Side-chain swaps in a minibinder against malonate decarboxylase acyl carrier protein

The binder covers a mostly helical surface of malonate decarboxylase acyl carrier protein, where arginines and glutamates lie alongside a small nonpolar patch and a loop threonine. The binder has 94 residues and meets this surface with its third, fourth and fifth helices. All structures and outcomes here come from a structural model, so they are plausible predictions that no measurement has checked.

Target sequence: METLSFEFPAGQPPKGRALVGCVGSGDLEVLLEPGTPGTLTIQVQTSVNGAEQRWQHLFERIFQEQTPPALNIDIHDFGATPGVVRLRLEQGFEEIGHD

Starting binder sequence: HHNIREAFIILKRLRVKSKKKYQRIVVDFLDEVAENAGDEIRLYETLEDAEDKIFALIRQRRFFRRNPEYTRAMTLLMNGLQMVVEETIKRANQ

The predicted pose of the binder on its target:
């Protein structure tokens, strides 16, 4: 298991939080919580070693094109592909934005 | 591929209105993978482009409802596209 950390500029924190995903091979759990204004942080605990650049590239595609809300994101990865990681993040973002 | 086929079986069962749009994205993806089989960087760019189009369809819903079967179909689809790229790279590197 590796623990990886990432940080991006962000706007204001949201009011809500979300927990999405499940424990299982090829999937992940994602916890999204309000963060410190101005900063989005991501902590990744992954069972796949040596993949830091793939995580960095994925997060850059998601978070550098628009200023995201300030979130603390915790990811427990069980070997998910980048597409599944993005799917779970999108579900989390949508859940935070719903009533 | 098995994952892609299963994803479309689920989408048909759920009567997803945009199923044909997902199908076109996959067909275009497969064509581009075939055209770029020797270019690993281009293959991953092709994968990312297909994923962006799929997420655009997912976001068109005004209210996204959690549906385990829909989520499973999208998981299968994303994993299936990834596997196509990885198998293509593996064959090119024999």
């Amino acid at each position: 298991m590796e623990t990886l950390s990432f940080e991006f500029p962000a706007g204001q924190p949201p009011k809500g939080r979300a927990l999405v995903g499940c424990v299982g091979s090829g999937d992940l759990e994602v916890l999204l919580e309000p963060g410190t204004p101005g900063t989005l942080t991501i902590q990744v605990q992954t069972s796949v070693n040596g993949a830091e650049q793939r995580w960095q590239h994925l997060f850059e595609r998601i978070f550098q094109e628009q200023t995201p809300p300030a979130l603390n994101i915790d990811i427990h990865d069980f070997g998910a592909t980048p597409g599944v990681v993005r799917l779970r993040l999108e579900q989390g973002f949508e859940e935070i934005g719903h009533d | 591929h098995h994952n892609i086929r299963e994803a479309f079986i689920i989408l048909k069962r759920l009567r997803v209105k945009s199923k044909k749009k997902y199908q076109r994205i996959v067909v275009d993806f497969l064509d581009e993978v075939a055209e770029n089989a020797g270019d690993e960087i281009r293959l991953y760019e092709t994968l990312e482009d297909a994923e962006d189009k799929i997420f655009a369809l997912i976001r068109q819903r005004r209210f996204f409802r959690r549906n385990p079967e829909y989520t499973r179909a999208m998981t299968l689809l994303m994993n299936g596209l990834q596997m196509v790229v990885e198998e293509t790279i593996k064959r090119a590197n024999q």

Each mutant is made from the current lead, the best design up to that point, and is compared with it. The starting binder is the first lead. Swaps always refer to binder positions.

The D52->F mutant is computed to be strongly unfavorable. In the lead, D52 on the third helix forms salt bridges with target R61 and R86; with phenylalanine there, the model finds no reliable placement for the binder. The likely cause is the loss of a negative charge that pairs with both arginines.

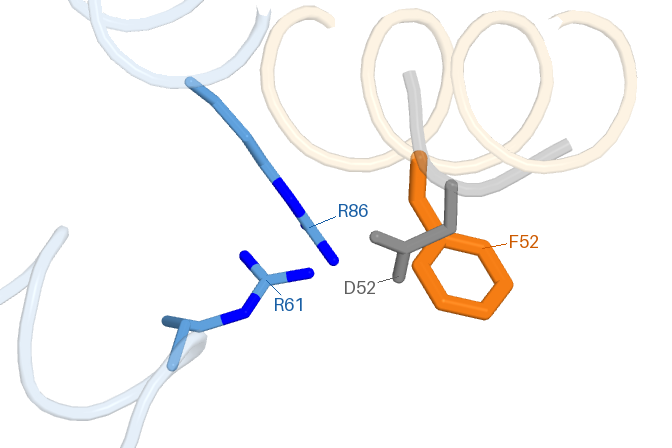
The D52->F swap, with the old side chain in gray, the new one in orange, and target R61 and R86 in blue. Each close-up shows one of several predicted models, with close polar atoms joined by dashes; the discussion ignores those that don't recur across predictions.

Together, T71->Q and M78->I are computed to be strongly unfavorable. Both sit on the fifth helix, where T71 only grazes target L87, R88 and Q91, and M78 rests against target G83. The mutant has no dependable binding arrangement. A β-branched isoleucine may fit poorly over the glycine, but neither swap is tested alone.

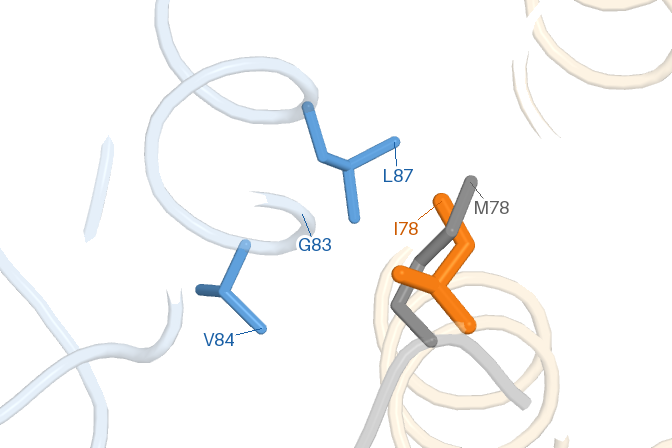
The M78->I swap beside target G83, V84 and L87.

The pair R66->W and T71->L is computed to be roughly neutral. R66, on the fourth helix, has no steady partner, whereas tryptophan lies against target E90, Q91 and E94 and hydrogen-bonds to E94. L71 packs against target L87. Elsewhere, binder E48 gains packing with target H57 and binder R65 a salt bridge to target E94, but binder F64 loses its hold on target Q91 and E94. Gains and losses seem to cancel, and neither swap is kept.

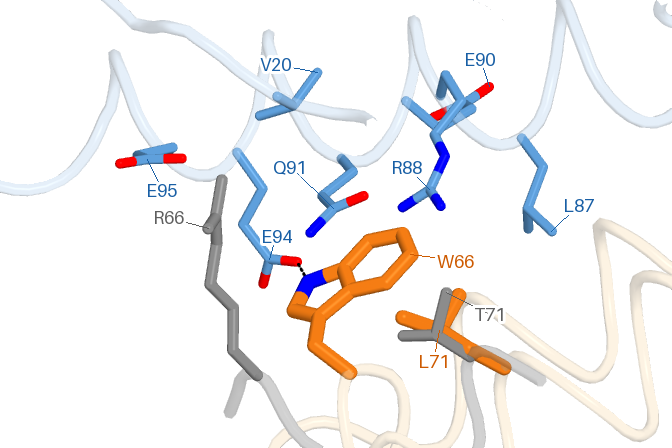
The R66->W and T71->L swaps among target residues including L87, E90, Q91 and E94.

For M74->V with M78->N, the computed result is strongly unfavorable. These fifth-helix methionines cover target L87 and G83, respectively, and the mutant cannot be placed with confidence. Valine is shorter and asparagine is polar, so the pair probably leaves the nonpolar patch poorly covered, although the share of each is unknown.

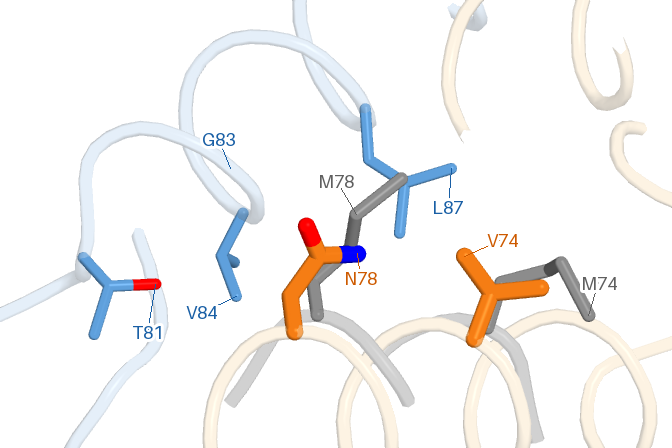
The M74->V and M78->N swaps near target T81, G83, V84 and L87.

The single swap N79->S is computed to be unfavorable. N79, on the fifth helix, hydrogen-bonds to the target's loop residue T81, while serine only brushes target T81 and V84. Serine is presumably too short to keep the bond. New packing of binder E48 against target H57, and of binder T75 against target V84, does not make up the difference.

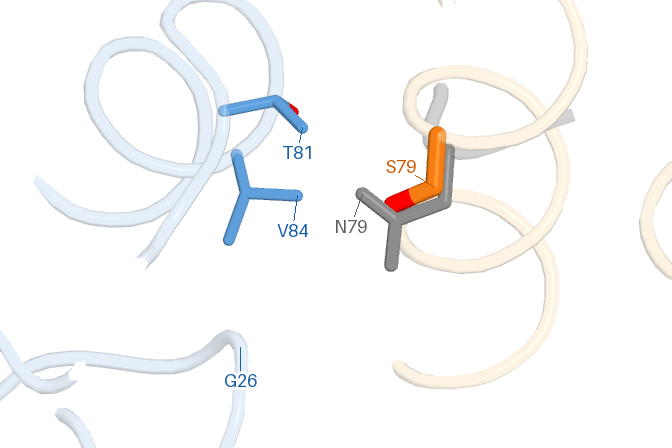
The N79->S swap with target G26, T81 and V84.

Combining F55->E with F63->L is computed to be strongly unfavorable. F55, on the third helix, lies against target R86, L87 and E90, while F63, on the fourth, scarcely reaches target E94. No credible complex emerges for the mutant. Its fuller contacts make F55 the likelier source of the loss, though this pair cannot establish that.

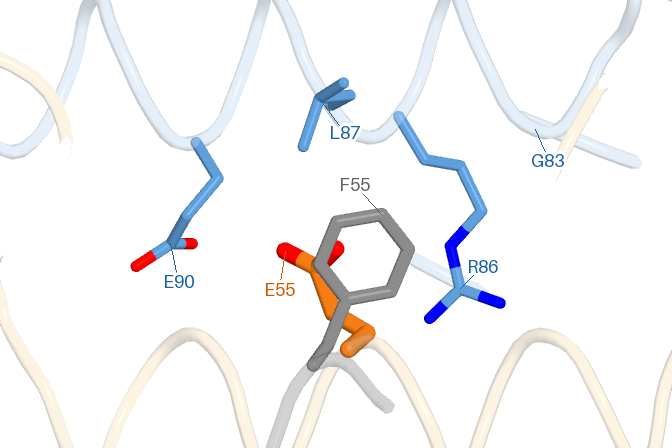
The F55->E swap with target G83, R86, L87 and E90.

A mutant carrying T71->N and Q82->S is computed to be about neutral. N71 gains a hydrogen bond to target R88, and S82, further along the fifth helix, touches target T81 as the glutamine does. Binder T75 also hydrogen-bonds to target R88, and binder R65 forms a salt bridge with target D99. These polar contacts may only repay the cost of displacing water. The current lead stays as it is.

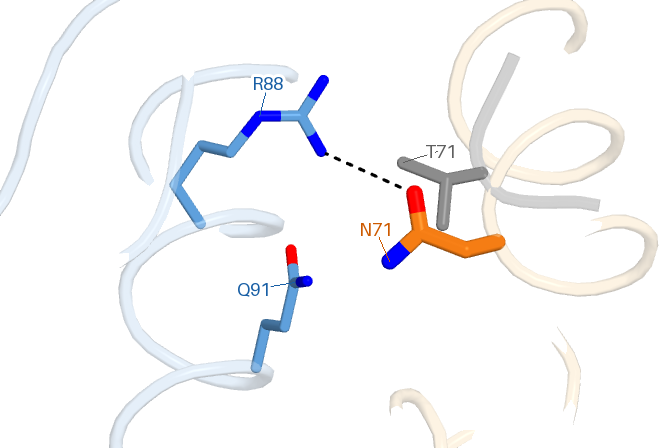
The T71->N swap next to target R88 and Q91.

The swaps R59->M and N79->W are jointly computed to be unfavorable. R59, on the third helix, forms a salt bridge with target E90, although it also sits near the like charge of target R86. Methionine can offer neither that attraction nor that repulsion, and tryptophan puts a bulky ring where N79 bonds to target T81. The mutant's placement is uncertain, and either swap could be responsible.

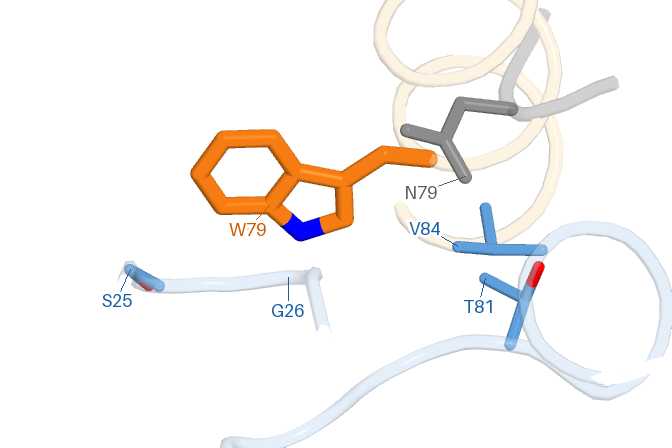
The N79->W swap near target S25, G26, T81 and V84.

On its own, F55->E is computed to be strongly unfavorable. Without the ring that covers target R86, L87 and E90, the model settles on no reliable complex. Glutamate would bring a charge next to the target's leucine and close to another acid, which probably outweighs any attraction to the arginine. This swap is thus enough to account for the earlier result with F63->L.

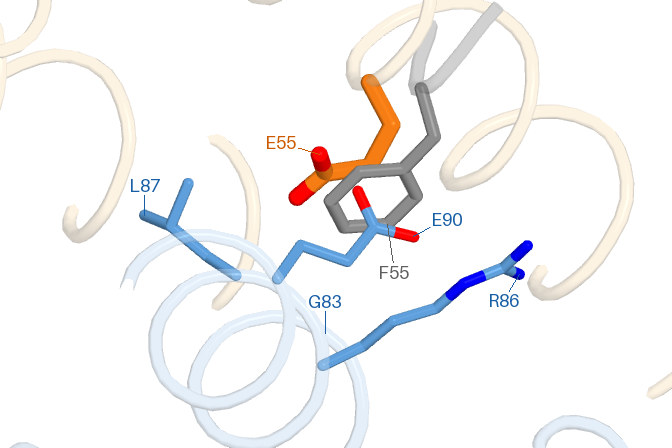
The F55->E swap facing target G83, R86, L87 and E90.

The swap M74->R is computed to be strongly unfavorable. M74, on the fifth helix, packs against target L87, and with arginine the binder has no trustworthy placement. Burying a charge against leucine is probably costly.

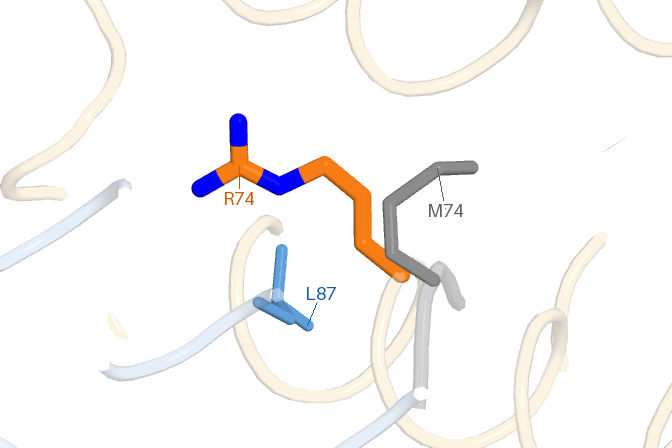
The M74->R swap beside target L87.

The F64->L mutant is computed to be favorable. On the fourth helix, F64 contacts target Q91 and E94 and makes a backbone hydrogen bond to E94. Leucine keeps these contacts and also reaches target L87 and E90. Binder E48 gains packing against target H57, as does binder R65 against target E95. The smaller nonpolar side chain may let the helices settle together more closely. This mutant becomes the current lead.

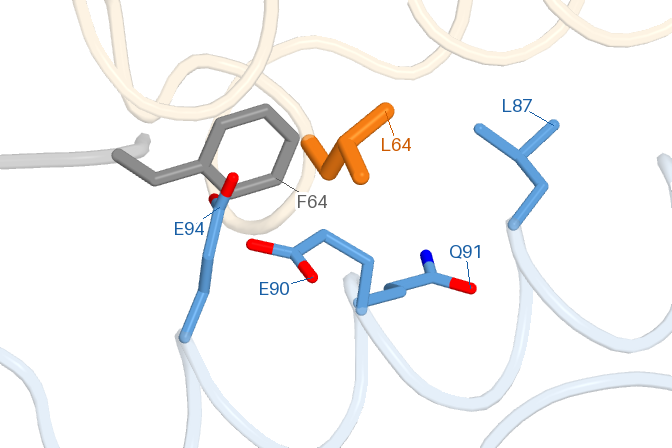
The F64->L swap, with the old binder laid onto the new pose, near target L87, E90, Q91 and E94.

In the lead carrying L64, E51->D is computed to be strongly unfavorable. E51, on the third helix, forms a salt bridge with target R61, whereas aspartate makes only glancing contact with target R61 and R86. The charge is unchanged and the side chain is one methylene shorter, which suggests that reach matters here.

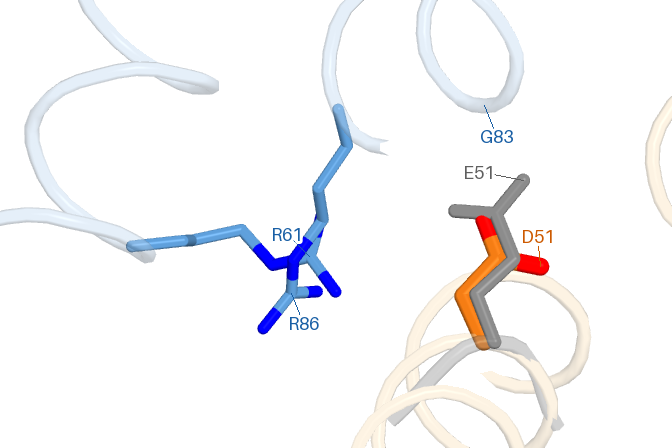
The E51->D swap with target R61, G83 and R86.

Pairing F55->E with T71->H is computed to be strongly unfavorable. The mutant gives up the ring that lies on target R86, L87 and E90, alters a marginal contact at binder position 71, and has no well-defined placement. Since F55->E alone has a similar effect in the starting binder, little can be inferred about the histidine.

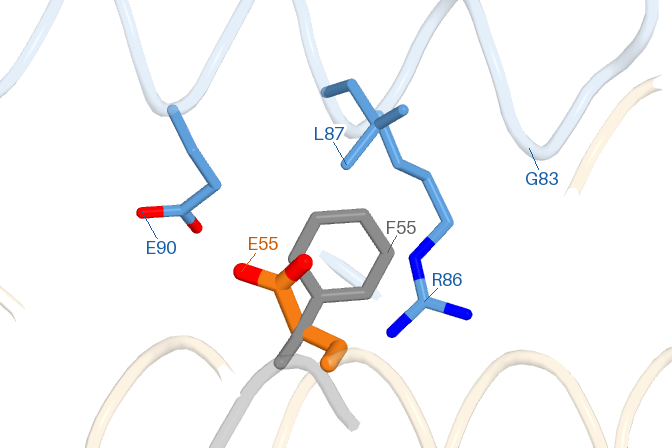
The F55->E swap alongside target G83, R86, L87 and E90.

For D52->W, the outcome is computed to be strongly unfavorable. Tryptophan cannot replace the salt bridges to target R61 and R86, and no convincing complex results. Aromatic rings can stack against arginine, but neither ring tried at this position appears to substitute for the carboxylate.

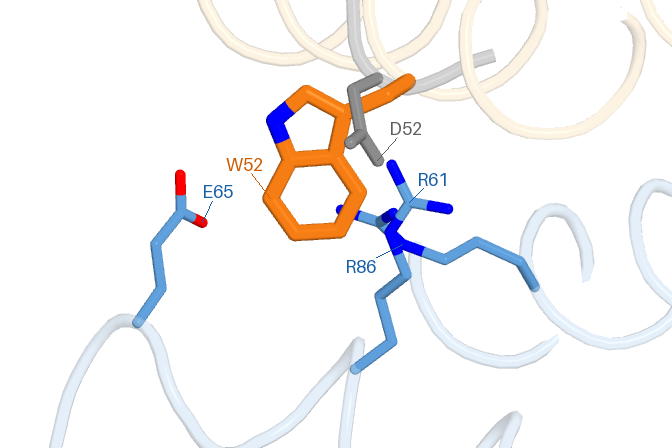
The D52->W swap near target R61, E65 and R86.

The charge reversal E51->K is computed to be strongly unfavorable. A positive side chain replaces a salt-bridge partner of target R61, and the binder's position becomes uncertain. Taken with the aspartate mutant, this suggests that binder position 51 needs both a negative charge and the length to deliver it.

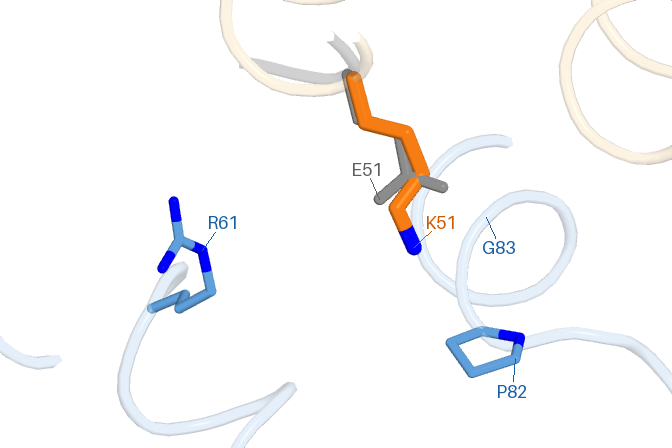
The E51->K swap with target R61, P82 and G83.

Another charge reversal, E48->R, is computed to be unfavorable. In the current lead, this third-helix glutamate packs against target H57 and R61, hydrogen-bonds to H57, and makes a salt bridge and a backbone hydrogen bond with R61. Arginine merely rests against target R61 and P82. Binder D49 picks up a salt bridge to target R61, and binder R62 bonds to the backbone of target E94, which may soften the loss.

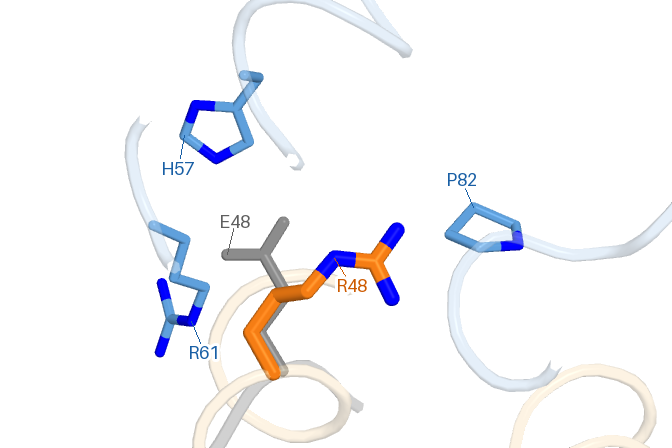
The E48->R swap beside target H57, R61 and P82.

The swap R65->L is computed to be favorable. R65, on the fourth helix, lies against target E94 and E95 and makes a backbone hydrogen bond to E94; leucine lies against target E90 and Q91 instead. Binder R62 gains packing and a salt bridge with target E90, and binder R66 bonds to the backbone of target E94, while binder L64 gives up its packing with target L87, E90 and Q91. The helix seems to reseat itself, so the benefit may come from the whole rearrangement. The current lead now carries L64 and L65.

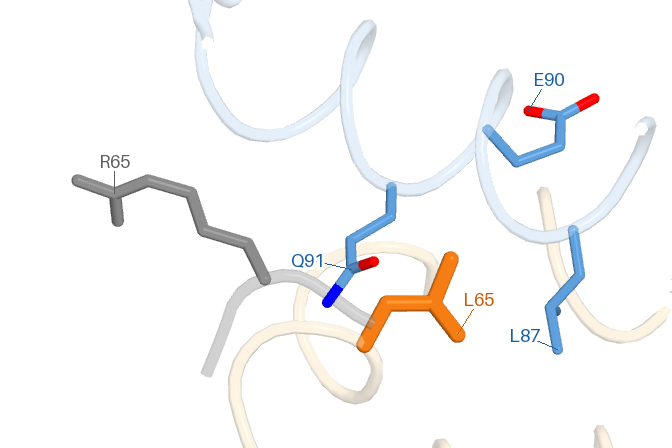
The R65->L swap, with the old binder laid onto the new pose, near target L87, E90 and Q91.

Made together, F55->S and L65->P are computed to be strongly unfavorable. F55 covers target R86, L87 and E90, L65 covers target E90 and Q91, and the mutant cannot be positioned reliably. Serine removes a broad nonpolar surface and proline tends to break helices, so either or both could explain the result.

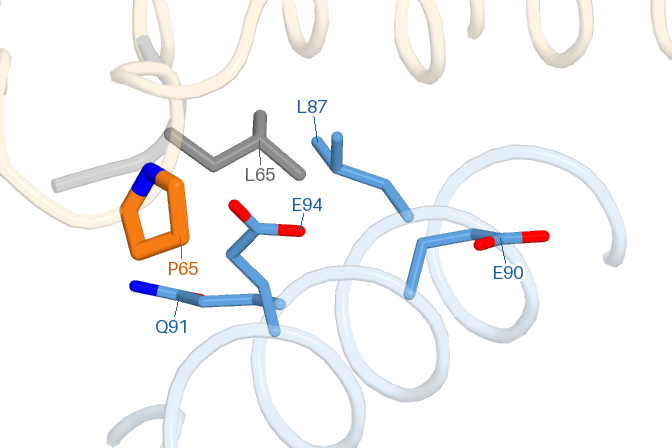
The L65->P swap with target L87, E90, Q91 and E94.

The combination of T71->V and M78->L is computed to be favorable. Valine, like threonine, only skims target L87, R88 and Q91. L78 keeps the contact with target G83 and adds one with target L87, while binder R62 loses its packing against target E90 but retains the salt bridge. Better coverage of the nonpolar patch is a plausible reason, although neither swap is isolated. Both are carried forward.

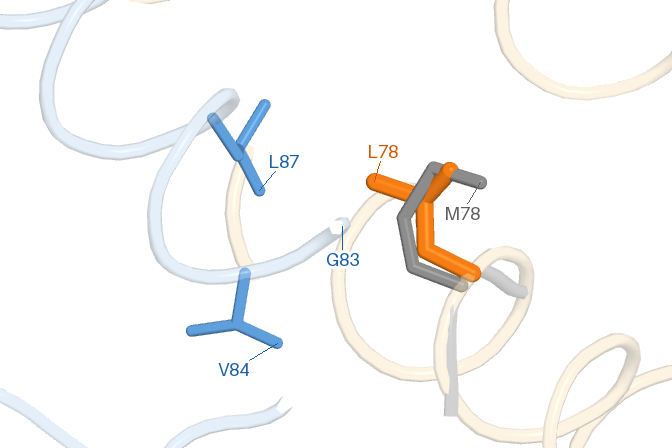
The M78->L swap next to target G83, V84 and L87.

The best design overall carries F64->L, R65->L, T71->V and M78->L. It is computed to be far more favorable than the starting binder, and its interface is predicted with confidence.

Final binder sequence: HHNIREAFIILKRLRVKSKKKYQRIVVDFLDEVAENAGDEIRLYETLEDAEDKIFALIRQRRFLLRNPEYVRAMTLLLNGLQMVVEETIKRANQ

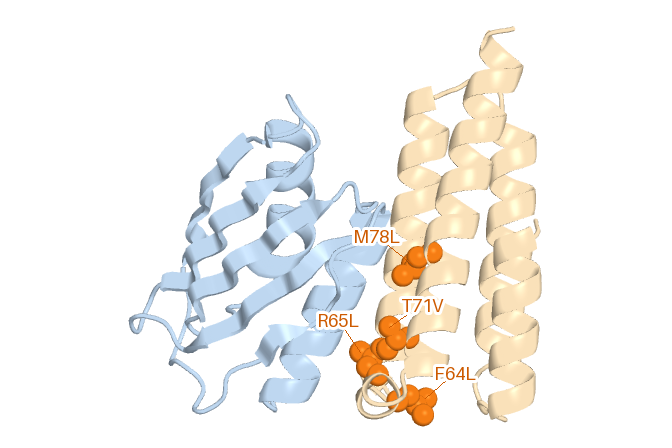
The whole final complex, with the target in pale blue, the binder in pale orange, and side chains that differ from the start as orange spheres.

The predictions favor a binder that meets target H57, R61 and R86 with acids: glutamate at 48, glutamate with its full reach at 51, and aspartate at 52. Around target G83 and L87 they favor nonpolar side chains, supplied by binder F55, M74 and L78, the last tested only together with V71. Along the target's E90 to E94 stretch, the preferred design has leucines at 64 and 65, with L65 making the contact, and salt bridges from binder R59, R62 and R66. At the target's T81 loop, binder N79 provides a hydrogen bond, while binder positions 71 and 82 appear more tolerant of change. The predictions argue against removing or reversing the acids, shortening binder E51 or N79, and placing a charge at 55 or 74. Added polar contacts at the rim do not necessarily improve predicted binding.